Side-chain preferences of an antibody Fv modelled against a MerR family regulator

The surface covered by the binder ran along a helix bearing aspartates and glutamines, through a loop into a short strand, and across to a second helical face rich in charged residues. It belonged to a MerR family transcriptional regulator from Marixanthomonas, and the binder was an antibody Fv with a heavy chain (HC) and a light chain (LC). All structures and binding effects were computed, with a model scoring each interface, and none was measured.

Target sequence: MAHSKYIQVTTYCKQTKIDRDFVDALQQYGLIEVRTTQKEPCIAEDDITEIERMFRLHKELGINLEGIDTLNHLVKRMHDMEAELFKLKQRLKLYE

Starting Fv: VH: EVQLVQSGPELKKPGASVKVSCKASGYDFTRGNMNWVRQAPGQGLEWMGWINTKTGEPTYADDFKGRFVFSLDTSVSTAYLQISSLKAEDTAVYYCERNYGEDNWGQGTLVTVSS VL: DIQVTQSPSSLSASVGDRVTITCITSTDVRKAVNWYQQKPGKVPKLLISGASNLEPGVPSRFSGSGSGTDFTLTISSLQPEDVATYYCLQRRFGLRTFGQGTKVEIK

Predicted complex (target, then binder):
Amino acid sequence: MAHSKYIQVTTYCKQTKIDRDFVDALQQYGLIEVRTTQKEPCIAEDDITEIERMFRLHKELGINLEGIDTLNHLVKRMHDMEAELFKLKQRLKLYE
Amino acid sequence: EVQLVQSGPELKKPGASVKVSCKASGYDFTRGNMNWVRQAPGQGLEWMGWINTKTGEPTYADDFKGRFVFSLDTSVSTAYLQISSLKAEDTAVYYCERNYGEDNWGQGTLVTVSS
Amino acid sequence: DIQVTQSPSSLSASVGDRVTITCITSTDVRKAVNWYQQKPGKVPKLLISGASNLEPGVPSRFSGSGSGTDFTLTISSLQPEDVATYYCLQRRFGLRTFGQGTKVEIK
Repeated sequence: MAHSKYIQVTTYCKQTKIDRDFVDALQQYGLIEVRTTQKEPCIAEDDITEIERMFRLHKELGINLEGIDTLNHLVKRMHDMEAELFKLKQRLKLYE
Repeated sequence: EVQLVQSGPELKKPGASVKVSCKASGYDFTRGNMNWVRQAPGQGLEWMGWINTKTGEPTYADDFKGRFVFSLDTSVSTAYLQISSLKAEDTAVYYCERNYGEDNWGQGTLVTVSS
Repeated sequence: DIQVTQSPSSLSASVGDRVTITCITSTDVRKAVNWYQQKPGKVPKLLISGASNLEPGVPSRFSGSGSGTDFTLTISSLQPEDVATYYCLQRRFGLRTFGQGTKVEIK
């Protein structure tokens, strides 16, 4: 194993009670990566925070995977716009 | 052992249709989307989209919304790519690909469209 | 769709040289980038997943790095069998986009 740890999908789902089908759907949407390690499908522990955030959006707010994917895009676009706005404001201060 | 075996090469005239098959074996067909990838002669790889093998719902890349249709026959663990109204620029090798734990590619199906 | 720009489009290097290929995405894809090798007449082969994770059986001279929008594939010591075209693929948000490819040749 690299310094990043992996956990088997079956073990993770059993421990957290997250449906295996949800994890499979996240992988299918490219929202997480599933890798075979020691002949078993595994997820990186670094992805766990994202899996659990997306699970909460799905279960607690009723957002389907298409909505989660769209939301992630929109949030990213908003952050990019905020960063550009900050840069433009700093440039304007140079002319003042 | 995971295998993706595609149908043989096709020679077609413009305006015809073609249906490429990709038969999967060695795994649970409902786990992992089936991707379709095009490679025109001498060109790079183009992701065409994928089909969810559990639900049958396709997703198409922007450039492939139209004449390209993905479908499944889960009874024989097979994915299909159908191209209608064939054009010369559709001449390419078409790959099926699955990436779930391991990355598996079909051998490719050459579709040649010429008058 | 997310745009992916790969550079250079081709390169020629000597055996033993360090080779670097760059992939830039139009939006933050975190580490959702794969690198593929395609030898002439062959199907593509996955080398690196998740930006930096070397696939089983891939020689250790291959490495990947990057996060966000800038990604790099490095061949630390180019070998004759590394002559191929290399592709990056972004795979975030249910979409996939290949870079246009980098053809690597030996001088």

Numbering is sequential along each chain and follows no antibody scheme. Binder residues are prefixed HC or LC, and unprefixed residues are the target's. Each variant was built on and compared with the template, the best design up to that point.

The first variant carried LC Gly94Arg in CDR-L3, where the glycine shared a backbone hydrogen bond with Tyr29. The substitution was predicted to be harmless but no help, and was not retained. The arginine packed against Tyr29 without that bond, so one contact may simply have replaced another.

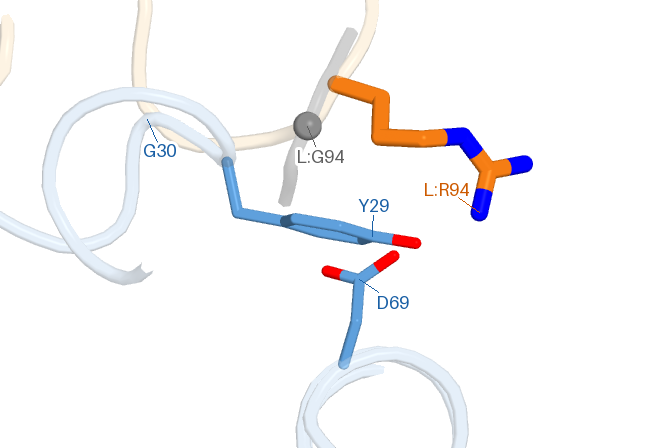
LC Gly94Arg near Tyr29, Gly30 and Asp69, with the old side chain gray, the new one orange and target residues blue. Each close-up shows one of several predicted models, with close polar atoms joined by dashes; the text goes by what most predictions agree on, which may be fewer bonds.

LC Asn53Asp was combined with LC Phe93Tyr. The asparagine had hydrogen-bonded to Tyr6 and rested on Arg35, while the phenylalanine lay against Asp69, Asn72 and His73. The pair came out behind in the prediction. No reliable complex was obtained, and neither substitution could be singled out as the cause.

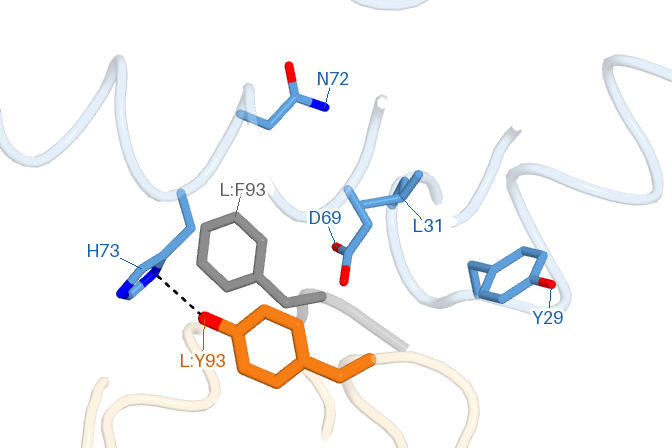
LC Phe93Tyr with Tyr29, Leu31, Asp69, Asn72 and His73.

HC Thr30Ser removed a methyl group from a CDR-H1 residue that had no consistent contact with the target. This variant was inferior by the score. Its placement was uncertain, and the contacts offered no explanation.

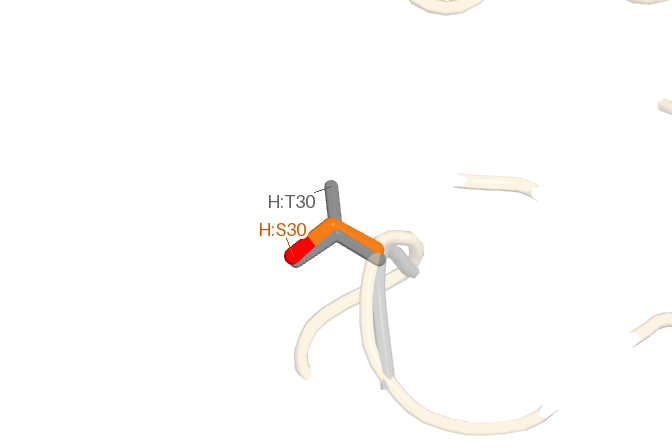
HC Thr30Ser overlaid on the template's pose, with no target residue near enough to draw.

The next variant joined HC Tyr100Arg to LC Asp28Tyr. The CDR-H3 tyrosine had hydrogen-bonded to Arg20 and Asp24 and packed on Asp24, Gln27 and Val34, and the aspartate had formed a salt bridge with Lys76. By the model, the variant was less likely to bind, and it had no dependable pose. Losing either the aromatic packing or the ion pair could have been responsible.

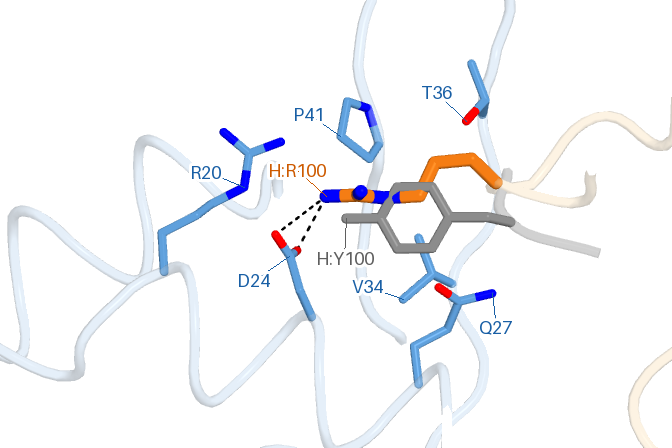
HC Tyr100Arg with Arg20, Asp24, Gln27, Val34, Thr36 and Pro41.

LC Arg92Tyr and LC Phe93His altered adjacent CDR-L3 residues, the first grazing Tyr29 and Gly30 and the second packed on Asp69, Asn72 and His73. Together they were predicted to be harmful. The model could not place this variant with confidence, leaving it unclear which new ring was poorly accommodated.

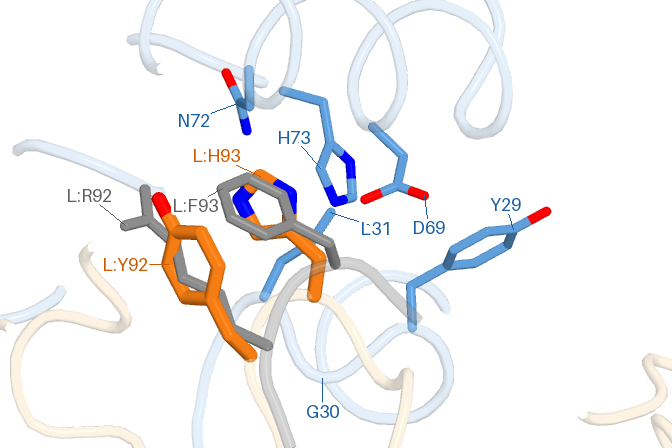
LC Arg92Tyr and LC Phe93His overlaid on the template's pose, near Tyr29, Gly30, Leu31, Asp69, Asn72 and His73.

HC Gly32Arg added a long side chain where the glycine had only brushed Gln28. The variant fell behind the template in the prediction. No trustworthy pose emerged, although crowding near Gln28 or a distorted CDR-H1 would be plausible causes.

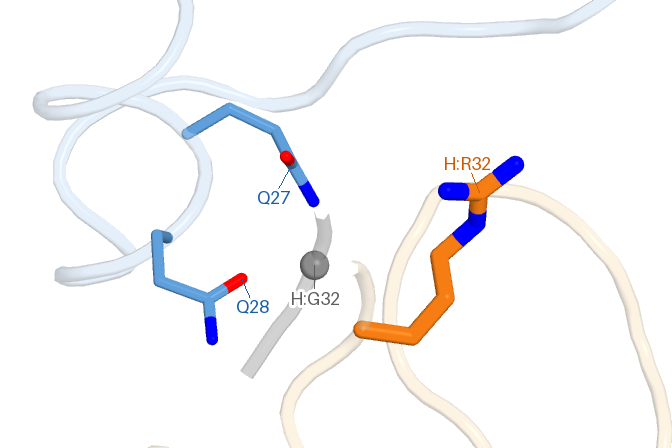
HC Gly32Arg beside Gln27 and Gln28.

HC Asn52Gln and LC Asn53Thr replaced two hydrogen-bonding asparagines, the first bonded to Gln28 and the second to Tyr6 while lying on Arg35. The score rated the combination inferior, and its geometry remained unresolved. Both substitutions preserved polarity but changed reach, which may have misaligned either bond.

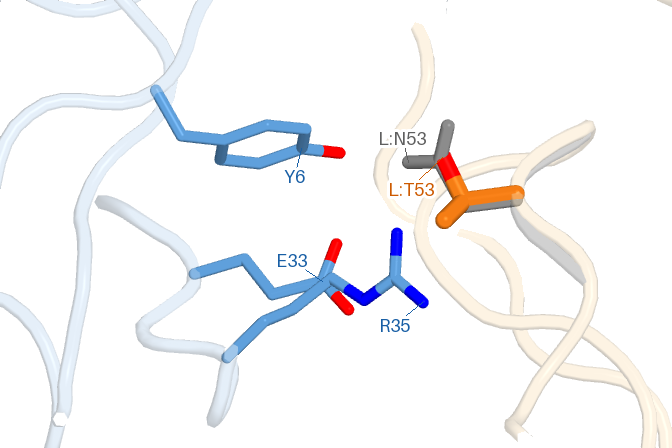
LC Asn53Thr overlaid on the template's pose, with Tyr6, Glu33 and Arg35.

LC Phe93Gly removed the ring that lay on Asp69, Asn72 and His73. This variant was superior by the score and became the template. The glycine formed a backbone hydrogen bond with Tyr29, LC Arg92 gained a salt bridge to Asp69, and LC Arg91 bonded to the backbone of Gln27. Some contacts disappeared, including the bond from HC Asn33 to Gln28 and those of CDR-L2 with Glu33 and Arg35. The glycine probably let CDR-L3 settle differently, bringing its arginines to better partners.

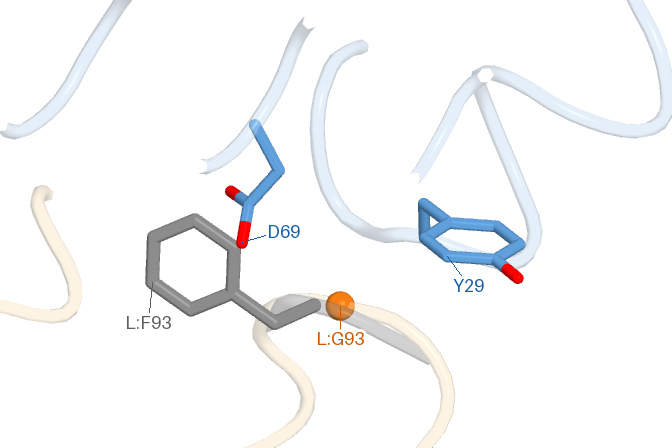
LC Phe93Gly near Tyr29 and Asp69, with the earlier binder overlaid on the new pose.

HC Tyr100Pro was then paired with LC Arg92Lys. The tyrosine now touched Pro41 in addition to its earlier partners, and the arginine packed on Asp69 and His73, forming an ion pair with the former. The variant came out far behind in the prediction, with no credible pose. Proline removes the aromatic ring and constrains the backbone, making it the likelier cause, although the lysine was not tested alone.

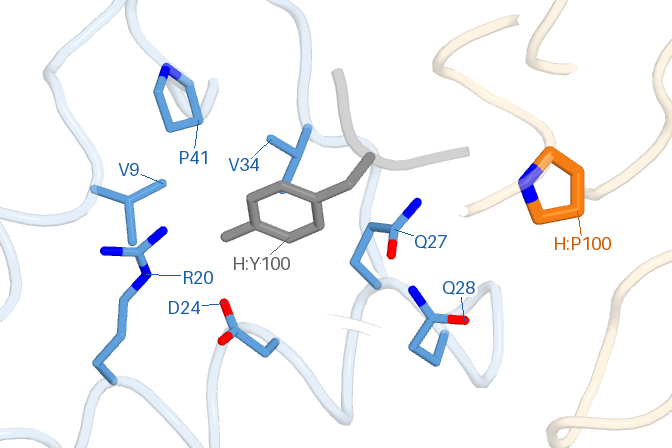
HC Tyr100Pro overlaid on the template's pose, among Val9, Arg20, Asp24, Gln27, Gln28, Val34 and Pro41.

HC Gly101Arg changed a CDR-H3 residue whose backbone hydrogen-bonded to Thr36 on the target's strand. It was predicted to be very harmful, and the complex could not be modelled reliably. A long cation may have been ill suited to a site bordered by Arg20, Arg35 and Lys39.

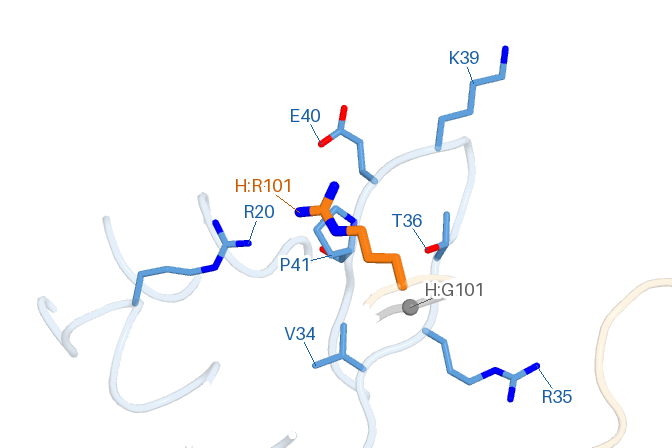
HC Gly101Arg overlaid on the template's pose, with Arg20, Val34, Arg35, Thr36, Lys39, Glu40 and Pro41.

LC Gly93Ser placed a small polar side chain on the residue whose backbone bonded to Tyr29. The model judged this variant less likely to bind. The serine kept that bond and added another to Asp69, while HC Tyr100 lost its packing on Gln27. The extra hydrogen bond thus brought no net benefit, perhaps because the interface shifted slightly.

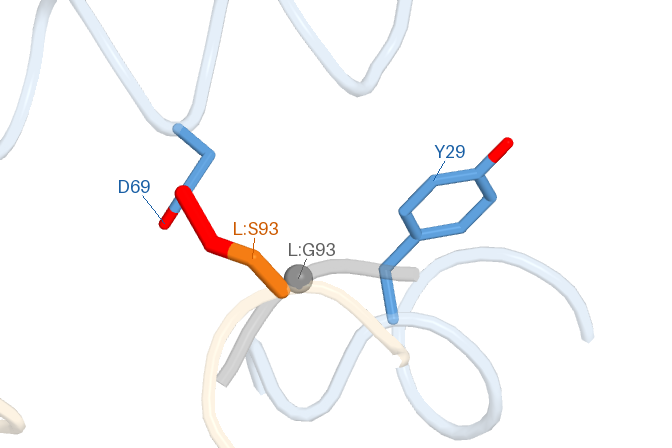
LC Gly93Ser with Tyr29 and Asp69.

LC Arg30Asn exchanged a CDR-L1 residue that made only glancing contact with Asn72. The variant was about level by the score, and the template was kept. The asparagine found no steady partner, and HC Glu102 stopped packing on Thr36. The arginine had apparently contributed little from this peripheral position.

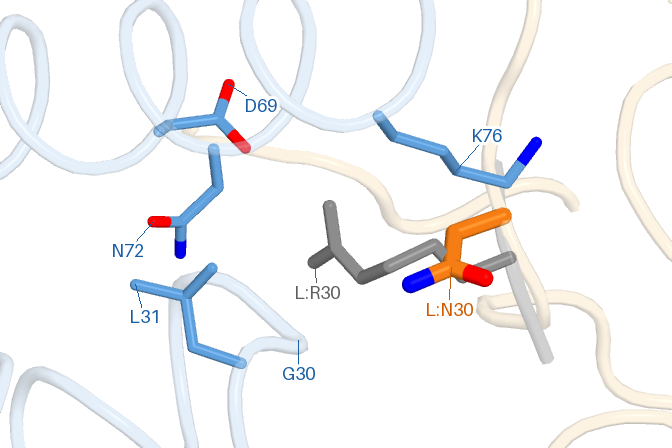
LC Arg30Asn near Gly30, Leu31, Asp69, Asn72 and Lys76.

HC Arg31Asn replaced a residue that formed salt bridges with Asp21 and Asp24 while lying against the like-charged Arg20. The prediction put this variant behind and gave no firm pose. Pairing with the two aspartates had probably outweighed any repulsion from Arg20, and a short neutral amide could not reproduce it.

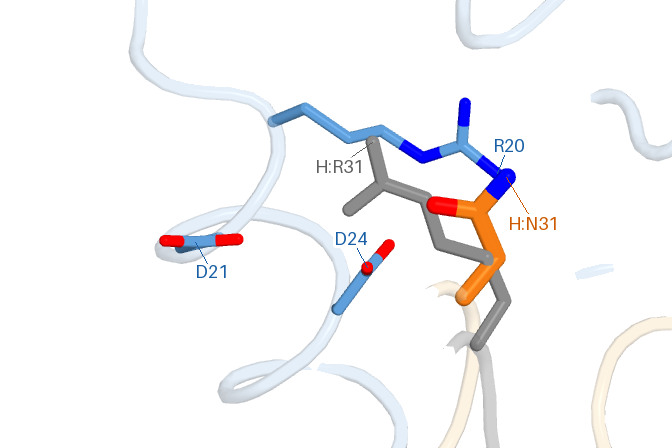
HC Arg31Asn with Arg20, Asp21 and Asp24.

HC Tyr100Arg was next combined with LC Arg30Gly, removing the tyrosine's contacts with Arg20, Asp24, Gln27, Val34 and Pro41 and the arginine's light touch on Asn72. The result was markedly inferior by the score and lacked a settled pose. Since LC position 30 had tolerated asparagine, the loss more probably arose at HC position 100, where a positive charge replaced a ring beside Arg20.

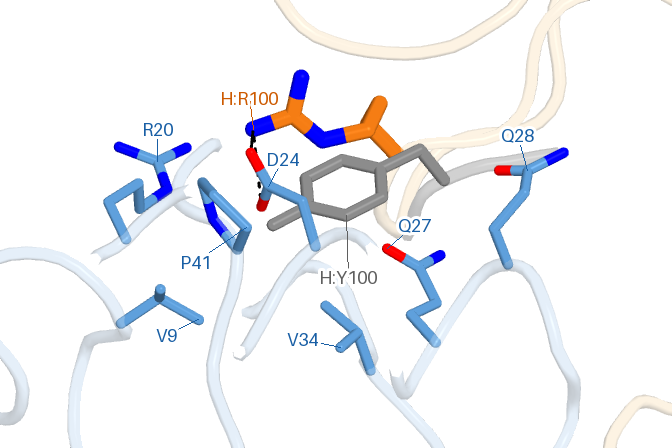
HC Tyr100Arg among Val9, Arg20, Asp24, Gln27, Gln28, Val34 and Pro41.

LC Arg30Asp and LC Gly94Arg changed two residues that were scarcely in contact with Asn72 and Tyr29, respectively. The pair was predicted to be helpful, and both were carried into a new template. The aspartate had no regular partner, whereas LC Arg94 packed on Tyr29. HC Asn33 regained its bond to Gln28 and LC Arg92 reached Leu31, although HC Glu102 left Thr36. LC Gly94Arg had been neutral earlier, so its value may have depended on the neighbouring LC Gly93, or the gain may have come from the aspartate.

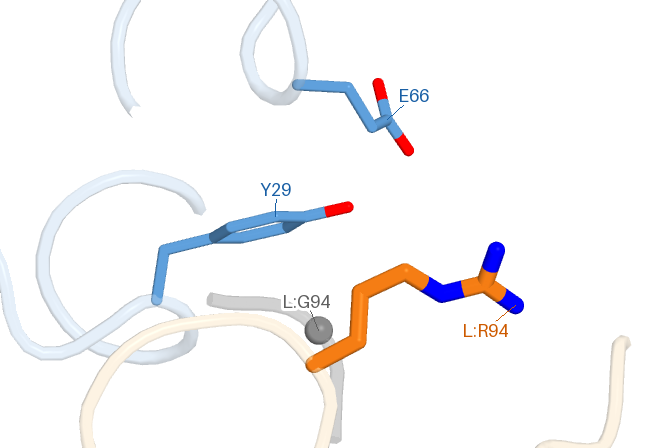
LC Gly94Arg with Tyr29 and Glu66.

LC Asp30Arg, at a position without steady contacts, was tested with LC Gly93Leu, where the glycine's backbone bonded to Tyr29. The model found this variant about as likely to bind as the template, which remained unchanged. The leucine retained the bond and packed on Tyr29, Glu66 and Asp69, and the arginine lay on His73. LC Asp28 traded its salt bridge with Lys76 for a hydrogen bond to His73, and HC Tyr100 lost its bond to Arg20. Gains and losses may have cancelled, but LC position 93 evidently had room for more than glycine.

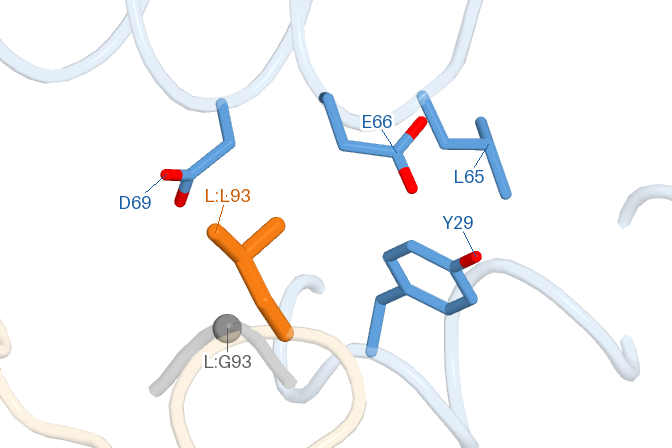
LC Gly93Leu with Tyr29, Leu65, Glu66 and Asp69.

HC Gly101Asp was introduced with LC Arg96Lys. The glycine had made backbone hydrogen bonds with Val34 and Thr36, and the arginine had bonded to the backbone of Gln28. This variant came out ahead in the prediction and became the template. The aspartate packed on Val34, Arg35, Thr36 and Pro41, keeping a backbone bond with Thr36 and adding a side-chain bond to it. The lysine merely grazed Gln28, and HC Tyr100 lost its bond to Arg20. A short acid plausibly suited this strand where arginine had not, although the two substitutions were never separated.

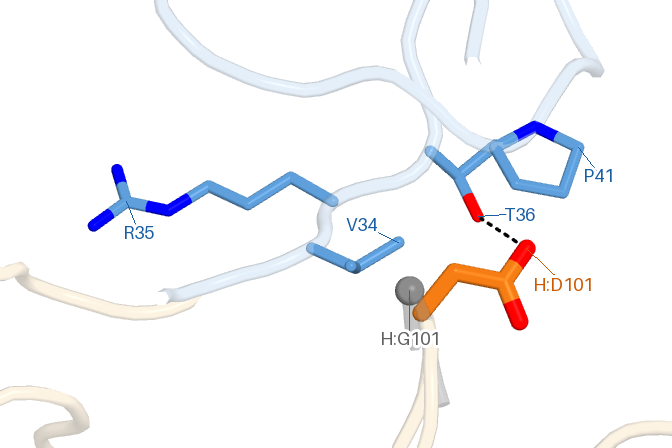
HC Gly101Asp with Val34, Arg35, Thr36 and Pro41.

That variant was the best overall, carrying HC Gly101Asp together with LC Arg30Asp, LC Phe93Gly, LC Gly94Arg and LC Arg96Lys. It was far superior to the starting Fv by the score, and its interface was predicted with moderate confidence.

Final Fv: VH: EVQLVQSGPELKKPGASVKVSCKASGYDFTRGNMNWVRQAPGQGLEWMGWINTKTGEPTYADDFKGRFVFSLDTSVSTAYLQISSLKAEDTAVYYCERNYDEDNWGQGTLVTVSS VL: DIQVTQSPSSLSASVGDRVTITCITSTDVDKAVNWYQQKPGKVPKLLISGASNLEPGVPSRFSGSGSGTDFTLTISSLQPEDVATYYCLQRRGRLKTFGQGTKVEIK

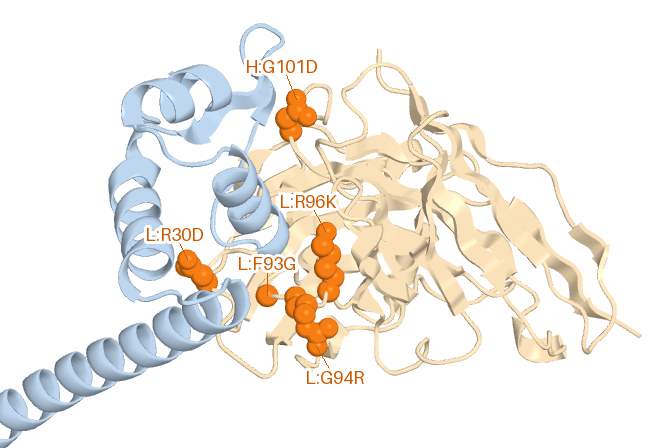
The final complex, with the target pale blue, the binder pale orange and side chains differing from the start shown as orange spheres.

Taken together, the predictions favored an interface carried largely by the two CDR3 loops. Tyrosine at HC position 100 covered Asp24, Gln27, Val34 and Pro41, and a short side chain at HC position 101 lay along the strand at Thr36, with aspartate present in the best design. Arginines met the target's acids, with HC Arg31 pairing with Asp21 and Asp24, LC Arg91 with Glu33, LC Arg92 with Asp69 and, in the final model, LC Arg94 with Glu66. At LC position 93, glycine was preferred to phenylalanine or serine, leucine appeared tolerable, and LC position 30 accepted several residues. The predictions argued against replacing HC Tyr100, removing the charge of HC Arg31, shortening HC Thr30, or placing arginine at HC position 32 or 101.